A site built from strands and loops, with charged, polar and greasy side chains mixed together, poses a problem of compensation: a binder has to cover nonpolar surface while replacing the water it strips from polar groups. Here that site belonged to bacterial primosomal replication protein N, and the binder was an 89-residue minibinder. All structures and outcomes were computed rather than measured, so every effect on binding is a prediction.

Target sequence: MQTSNSSIDNCLILSGTIATTIKQSLSPIGIPTYSFYLEHRSVQKEVNLERQAWCKIQVILAGNQFSLITQQMKVGGKVRVKGFIHTHKDYNDLNQLVLHTEQIEFID

Starting binder: QKYKIKKTEKKRKYDGDLLEDTFKYEAESENGDLKALMAIHKNELYASLYIYAVNKKGKEMESHYPFPKDADIEEIMYRALDVAMEQLQ

Structure prediction before any mutation:
Amino acid sequence: MQTSNSSIDNCLILSGTIATTIKQSLSPIGIPTYSFYLEHRSVQKEVNLERQAWCKIQVILAGNQFSLITQQMKVGGKVRVKGFIHTHKDYNDLNQLVLHTEQIEFID
Amino acid sequence: QKYKIKKTEKKRKYDGDLLEDTFKYEAESENGDLKALMAIHKNELYASLYIYAVNKKGKEMESHYPFPKDADIEEIMYRALDVAMEQLQ
């Protein structure tokens, strides 16, 4: 069931494999922040045809509540992430979609 | 001063319906241990800072931070450089 309670929905649930080590930093206002890339591969149905779906997306976890789980996350691990997406621009003004985590759990 | 910051680019163009200012900077710490590239993108709805930094040991960091569009840009840049310096120690 969709859990968005805002007047404007923004919810993505994605499962995949942890593709990079977890980068930890501290935001300018002092909030611990963890980042990694999630690789997703699946077969989906689209107009009754099978579609090979592949994507790699940056995932950000903000807050101390994620400190324990991120210590257990390793490249090759499998997780399910629920959160919202937002565009981050890099130095070259290129848009990157980033998944901001609300919930994350291991799935095997 | 703790950091030397040099503006390297200023442009204004539309990103979709939003008129957006882009400012780019190069920075280094006073002792030369940290060098960074920063980009600020600001429009009527939001503002953000991108930073890439490296120290003399070759350790790197890259981050993207939203900030209130009415915030002091220079203050935000100094705080981001402090974060980078601390992270790369």

Each mutant was made from the baseline, meaning the best design so far, and compared with it. The first baseline was the starting binder, which could not be placed reliably on the target.

Ser63Asp changed a serine in the binder's fifth strand that had no assignable contacts. In summary, it was a predicted neutral change, and it was not kept. The aspartate hydrogen-bonded to target Ser25, apparently to little benefit.

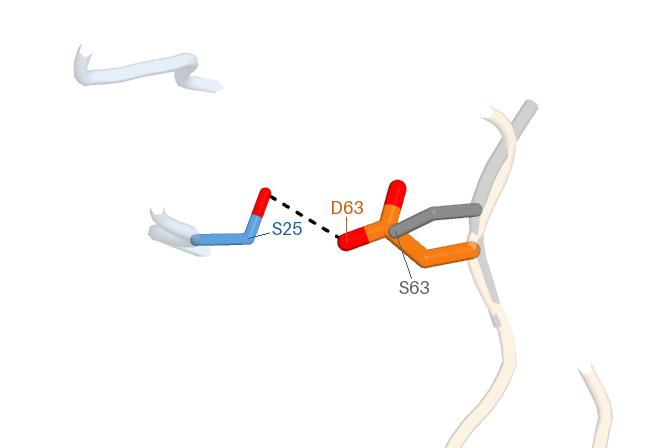
Ser63Asp beside target Ser25, with the old side chain in gray, the new one in orange and target residues in blue. In every panel, a dashed line is a polar contact in that particular model; the description keeps to bonds found in a majority of the models.

His41Trp enlarged a histidine in the binder's third strand, likewise without known partners. My read of the prediction was a probable loss in affinity, so histidine stayed. The mutant had no dependable pose either, leaving no contacts to explain the result.

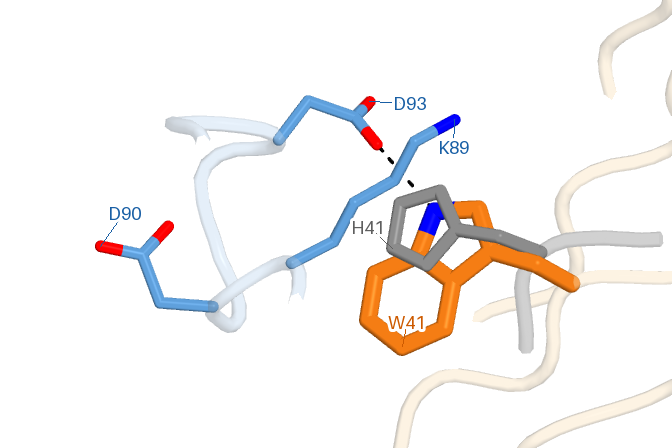
His41Trp with target Lys89, Asp90 and Asp93.

Asp15Asn, Lys24Arg, Leu37Val and Arg79Lys altered the first three strands and the helix of the still unplaced binder. The set was annotated as affinity-reducing in the models and was dropped. Placement remained uncertain, and no single mutation could be blamed.

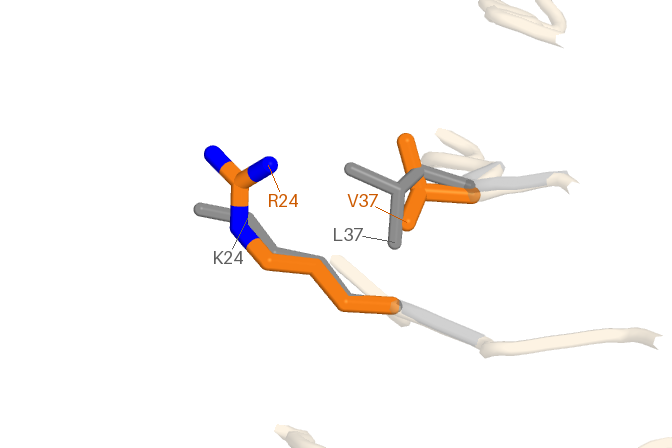
Lys24Arg and Leu37Val, with the old binder laid onto the new pose and no target residue close enough to draw.

Lys11Leu, Tyr65Ser and Ala80Asp changed the binder's first strand, fifth strand and helix, where no contacts had been established. The predicted result was a setback, and the baseline stood. Aspartate generally suits a helix less well than alanine, but without a trustworthy pose the cause stayed open.

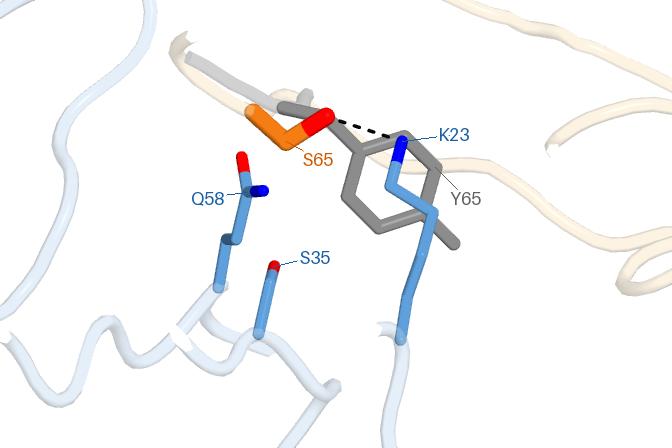
Tyr65Ser with target Lys23, Ser35 and Gln58, the old binder laid onto the new pose.

His41Arg replaced the third-strand histidine, whose partners were still undefined. I read this as a probable large gain in predicted affinity, and it became the baseline. The binder now took a definite position, with Arg41 hydrogen-bonding to the backbone of target Lys89 and Asp90, lying against Lys89 and forming a salt bridge with Asp93. Arginine's long arm ends in a positive group with several hydrogen-bond donors, which probably let it satisfy backbone and carboxylate together as neither histidine nor tryptophan could.

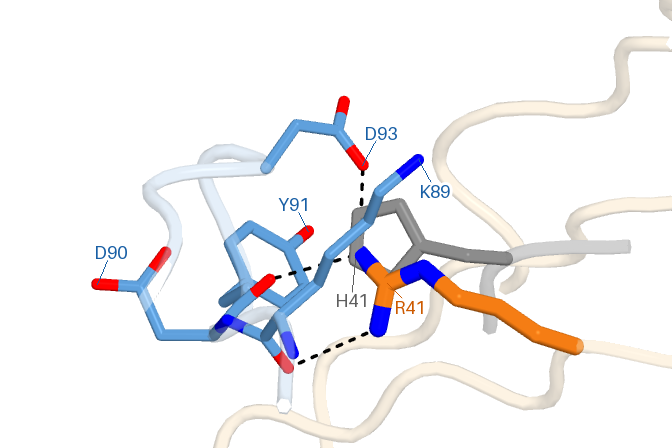
His41Arg with target Lys89, Asp90, Tyr91 and Asp93.

Tyr65Phe removed the hydroxyl from a fifth-strand ring that rested on target Ser27 and Pro28. It was predicted to be affinity-enhancing and was carried forward. Phenylalanine kept both contacts and added target Leu26, while binder Gln87 gained a hydrogen bond to target Ser25. With no hydroxyl to accommodate, the ring may have settled better against the leucine and proline.

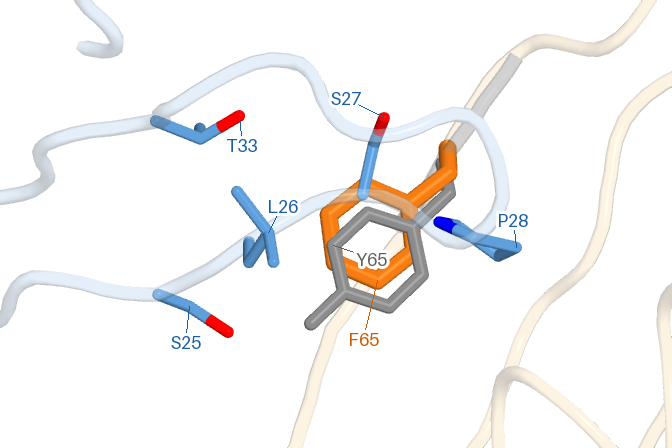
Tyr65Phe with target Ser25, Leu26, Ser27, Pro28 and Thr33.

Lys24Val, Arg41Thr and Ala80Pro came together. In the binder's second strand, Lys24 had lain against target Tyr91, hydrogen-bonded to its backbone and paired with Asp93. Binder Arg41 had held target Lys89, Asp90 and Asp93, and Ala80 had grazed target Pro28. The computed outcome was a major setback, and the mutant was discarded. It lost its defined pose, plausibly because two positive partners of Asp93 were gone, although proline could also have disrupted the helix.

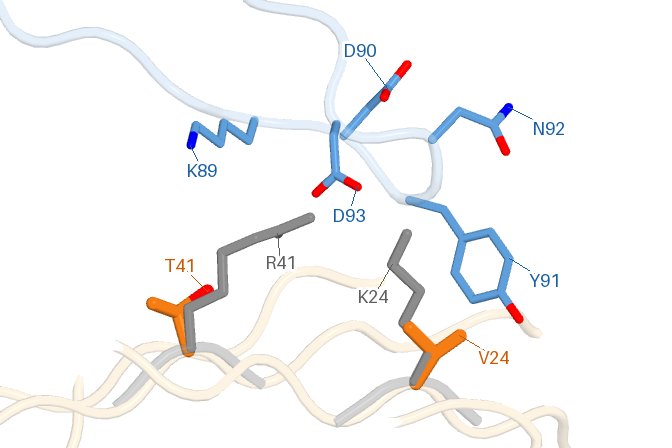
Arg41Thr and Lys24Val laid onto the earlier design's pose, with target Lys89 through Asp93.

Leu37Met, Phe67Ile, Val83Ile and Gln87Leu were combined next. Binder Leu37 had leaned on target Tyr91, and Phe67, in a loop, had no lasting contact. On the binder's helix, Val83 had brushed target Ser25 and Leu26, and Gln87 had hydrogen-bonded to Ser25. My reading of the models was a likely gain in affinity, and all four entered the baseline. Met37 stayed on target Tyr91, Ile67 skimmed Pro28, Ile83 sat against Leu26 and Leu87 covered Ser25. Fuller nonpolar packing along the helix may have helped, but the individual contributions were not separated.

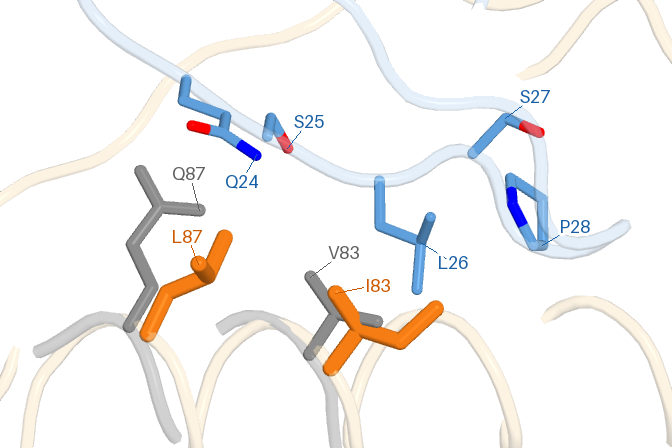
Val83Ile and Gln87Leu with target Gln24 through Pro28.

Arg41Tyr, Phe65Tyr and Leu87Gln replaced the arginine that engaged target Lys89, Asp90 and Asp93, the ring on target Leu26 through Pro28, and the leucine on target Ser25. The prediction marked the set as strongly affinity-reducing, and it was rejected. No reliable pose remained. Binder Tyr65 and Gln87 had both been present in an earlier, well-placed design, so suspicion fell mainly on losing the arginine.

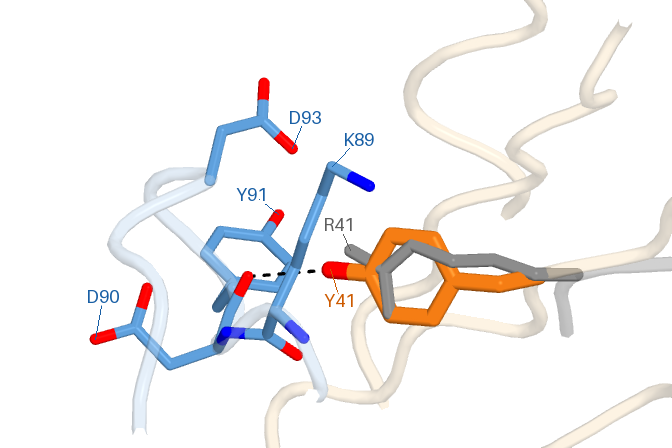
Arg41Tyr with target Lys89, Asp90, Tyr91 and Asp93.

Asp15Glu lengthened an acid in the binder's first strand that had no persistent target contact. It amounted to a neutral change in the prediction and was not retained. Glutamate reached target Lys89 to form a salt bridge, and binder Pro68 regained a contact with target Ile29. The ion pair may have barely repaid the cost of shedding water and ordering two flexible side chains.

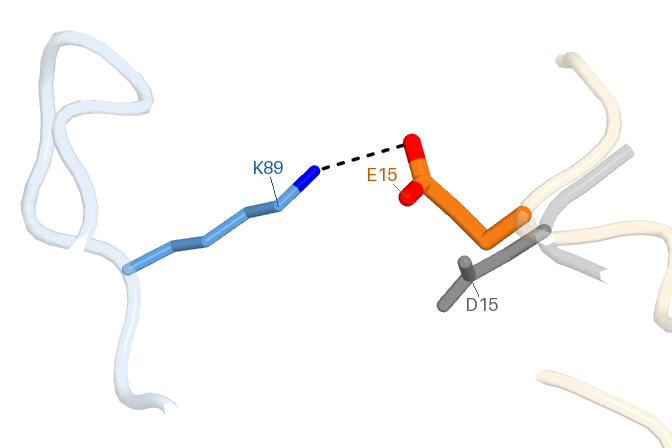
Asp15Glu with target Lys89.

Phe65Leu put a smaller, branched side chain in place of the ring spanning target Leu26, Ser27 and Pro28. My read was a probable large loss in modelled affinity, so phenylalanine stayed. Leucine kept Ser27 and Pro28 but missed Leu26, suggesting that this stretch needed the breadth of a ring. New salt bridges from binder Asp15 and Glu20 to target Lys89 did not make up the difference.

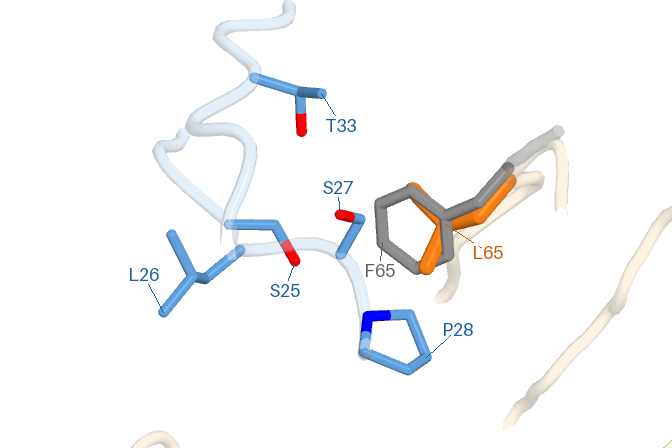
Phe65Leu with target Ser25, Leu26, Ser27, Pro28 and Thr33.

Gln1Gly removed the side chain at the binder's amino terminus, which had no regular contact with the target. It was annotated as affinity-neutral in the models and left behind. Glycine made no lasting contact either, which probably explained the indifference.

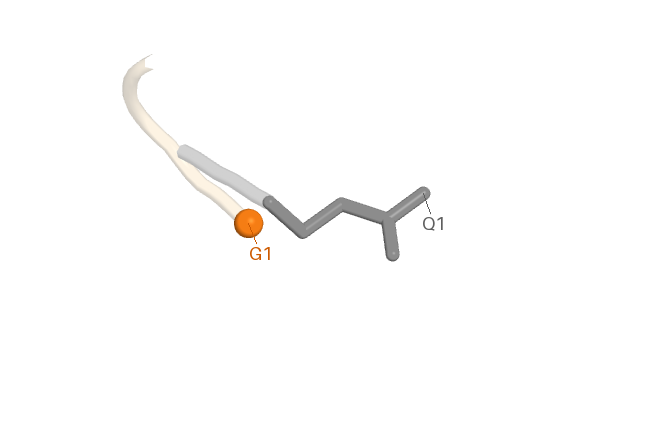
Gln1Gly, with no target residue close enough to draw.

Tyr25Asn shrank a residue in the binder's second strand that only grazed target Tyr91. In sum, the predicted change was neutral, and the baseline held. Asparagine touched Tyr91 just as lightly, so the binder's ring had apparently contributed little there.

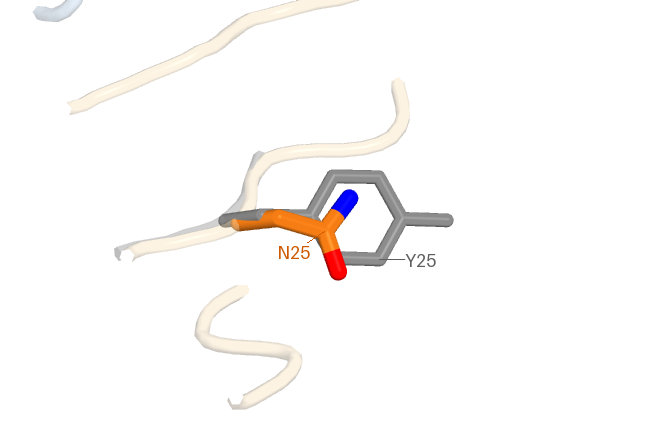
Tyr25Asn, with no target residue close enough to draw.

Gln1Gly, Lys7Gln and Phe23Tyr altered the binder's terminus and first two strands, all at positions without stable target contacts. I took the prediction to mean probably no real difference, and the set was not adopted. The replacements did not engage the target either.

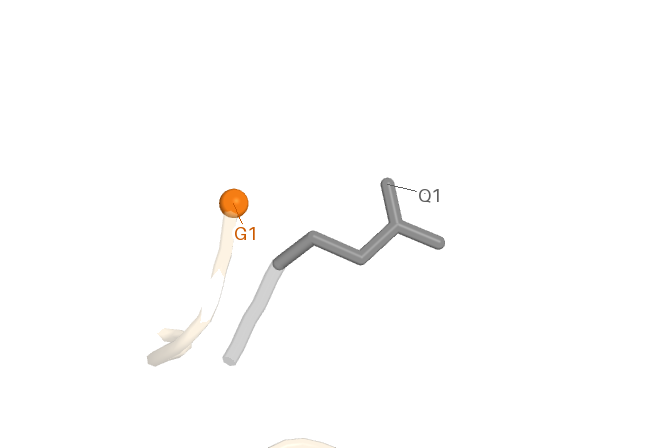
Gln1Gly in the combined mutant, with no target residue near enough to show.

Lys7Gln, Ser63Ala and Met77Ile changed the binder's first strand, fifth strand and helix. Only Ser63 had reached the target, brushing Ser25. The combination was computed to be affinity-enhancing and became the baseline. None of the new side chains made a steady target contact, but binder Glu26 now lay against target Tyr91 and binder Pro68 against target Ile29. A small adjustment of the fold was possible, though the contacts did not reveal which mutation mattered.

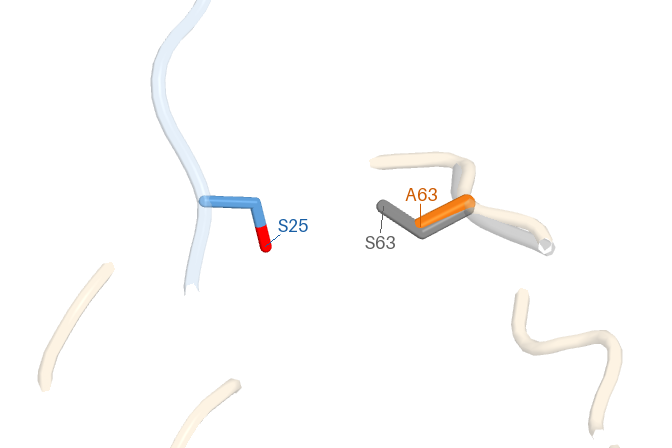
Ser63Ala with target Ser25.

Lys24Arg, Phe65Tyr and Arg79Gly changed the lysine on target Tyr91 and Asp93, the ring on target Leu26 through Pro28, and a helix arginine resting on Pro28. The predicted outcome was a severe setback, and none was kept. Binder Arg24 reproduced the lysine's contacts, and Tyr65 retained its packing while adding hydrogen bonds to target Ser25 and the Leu26 backbone. Gly79 lost target Pro28, and binder Glu26 came off target Tyr91. Glycine may have both uncovered the proline and loosened the helix, and tyrosine had already fared worse than phenylalanine at position 65, so the blame may have been shared.

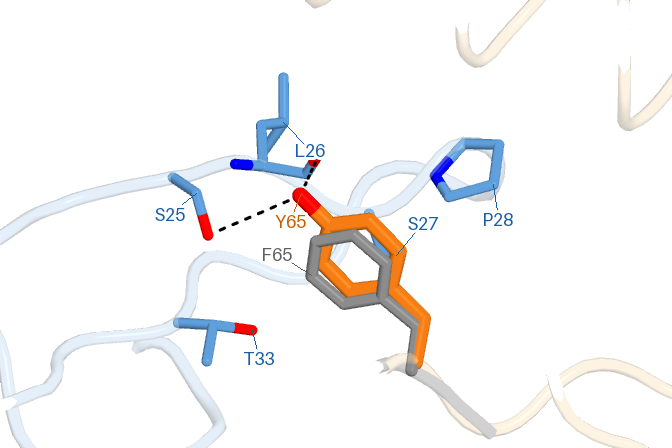
Phe65Tyr with target Ser25, Leu26, Ser27, Pro28 and Thr33.

Leu87Tyr put a phenol ring in place of the helix leucine covering target Ser25. My read was a likely steep loss in predicted affinity, and leucine was retained. Tyrosine left Ser25 and only skimmed target Lys23 and Gln24, perhaps because it was too long and rigid for the same spot. Added packing of binder Phe65 on target Thr33 and binder Ile83 on target Pro28 did not compensate.

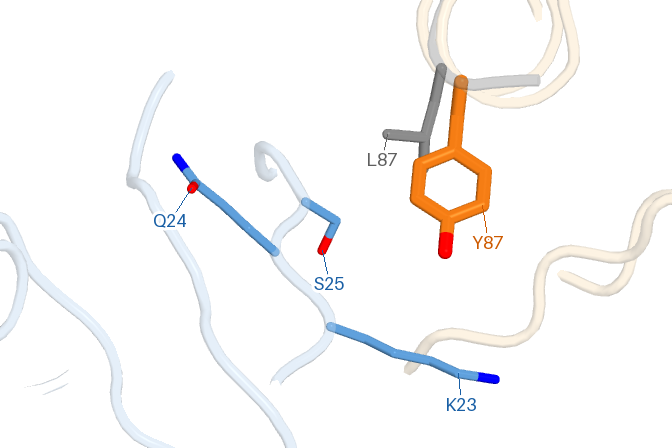
Leu87Tyr with target Lys23, Gln24 and Ser25.

The best design overall carried Lys7Gln, Leu37Met, His41Arg, Ser63Ala, Tyr65Phe, Phe67Ile, Met77Ile, Val83Ile and Gln87Leu. It was predicted to bind far better than the starting binder, through a confidently modelled interface.

Final binder: QKYKIKQTEKKRKYDGDLLEDTFKYEAESENGDLKAMMAIRKNELYASLYIYAVNKKGKEMEAHFPIPKDADIEEIIYRALDIAMELLQ

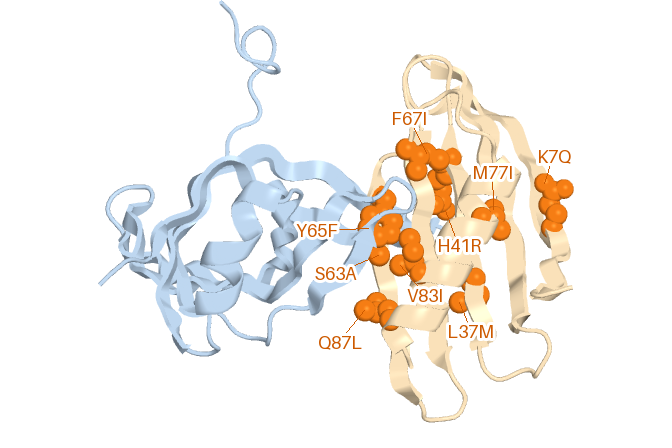
The whole final complex, with the target in pale blue, the binder in pale orange and side chains that differ from the start as orange spheres.

The predictions favored a binder that held two chemically different parts of the target. For the polar stretch from target Lys89 to Asp93, the clearest preference was arginine at binder position 41, joining backbone hydrogen bonds to a salt bridge. Binder Lys11 and Lys24 also paired with target Asp93, while binder Thr8, Lys24, Glu26, Met37 and Tyr50 surrounded target Tyr91 with hydrogen bonds and packing.

For target Ser25 through Ile29, the predictions favored well-fitted nonpolar side chains: phenylalanine over leucine or tyrosine at binder position 65, and leucine over tyrosine at 87. In support, though never tested singly, binder Ile83 met target Leu26, binder Leu49, Ile76 and Arg79 gathered around target Pro28, and binder Pro68 met target Ile29. The models argued against replacing Arg41 or Phe65 and, less directly, against proline or glycine in the helix. An extra hydrogen bond to target Ser25 or salt bridge to target Lys89 was not by itself enough to raise predicted affinity.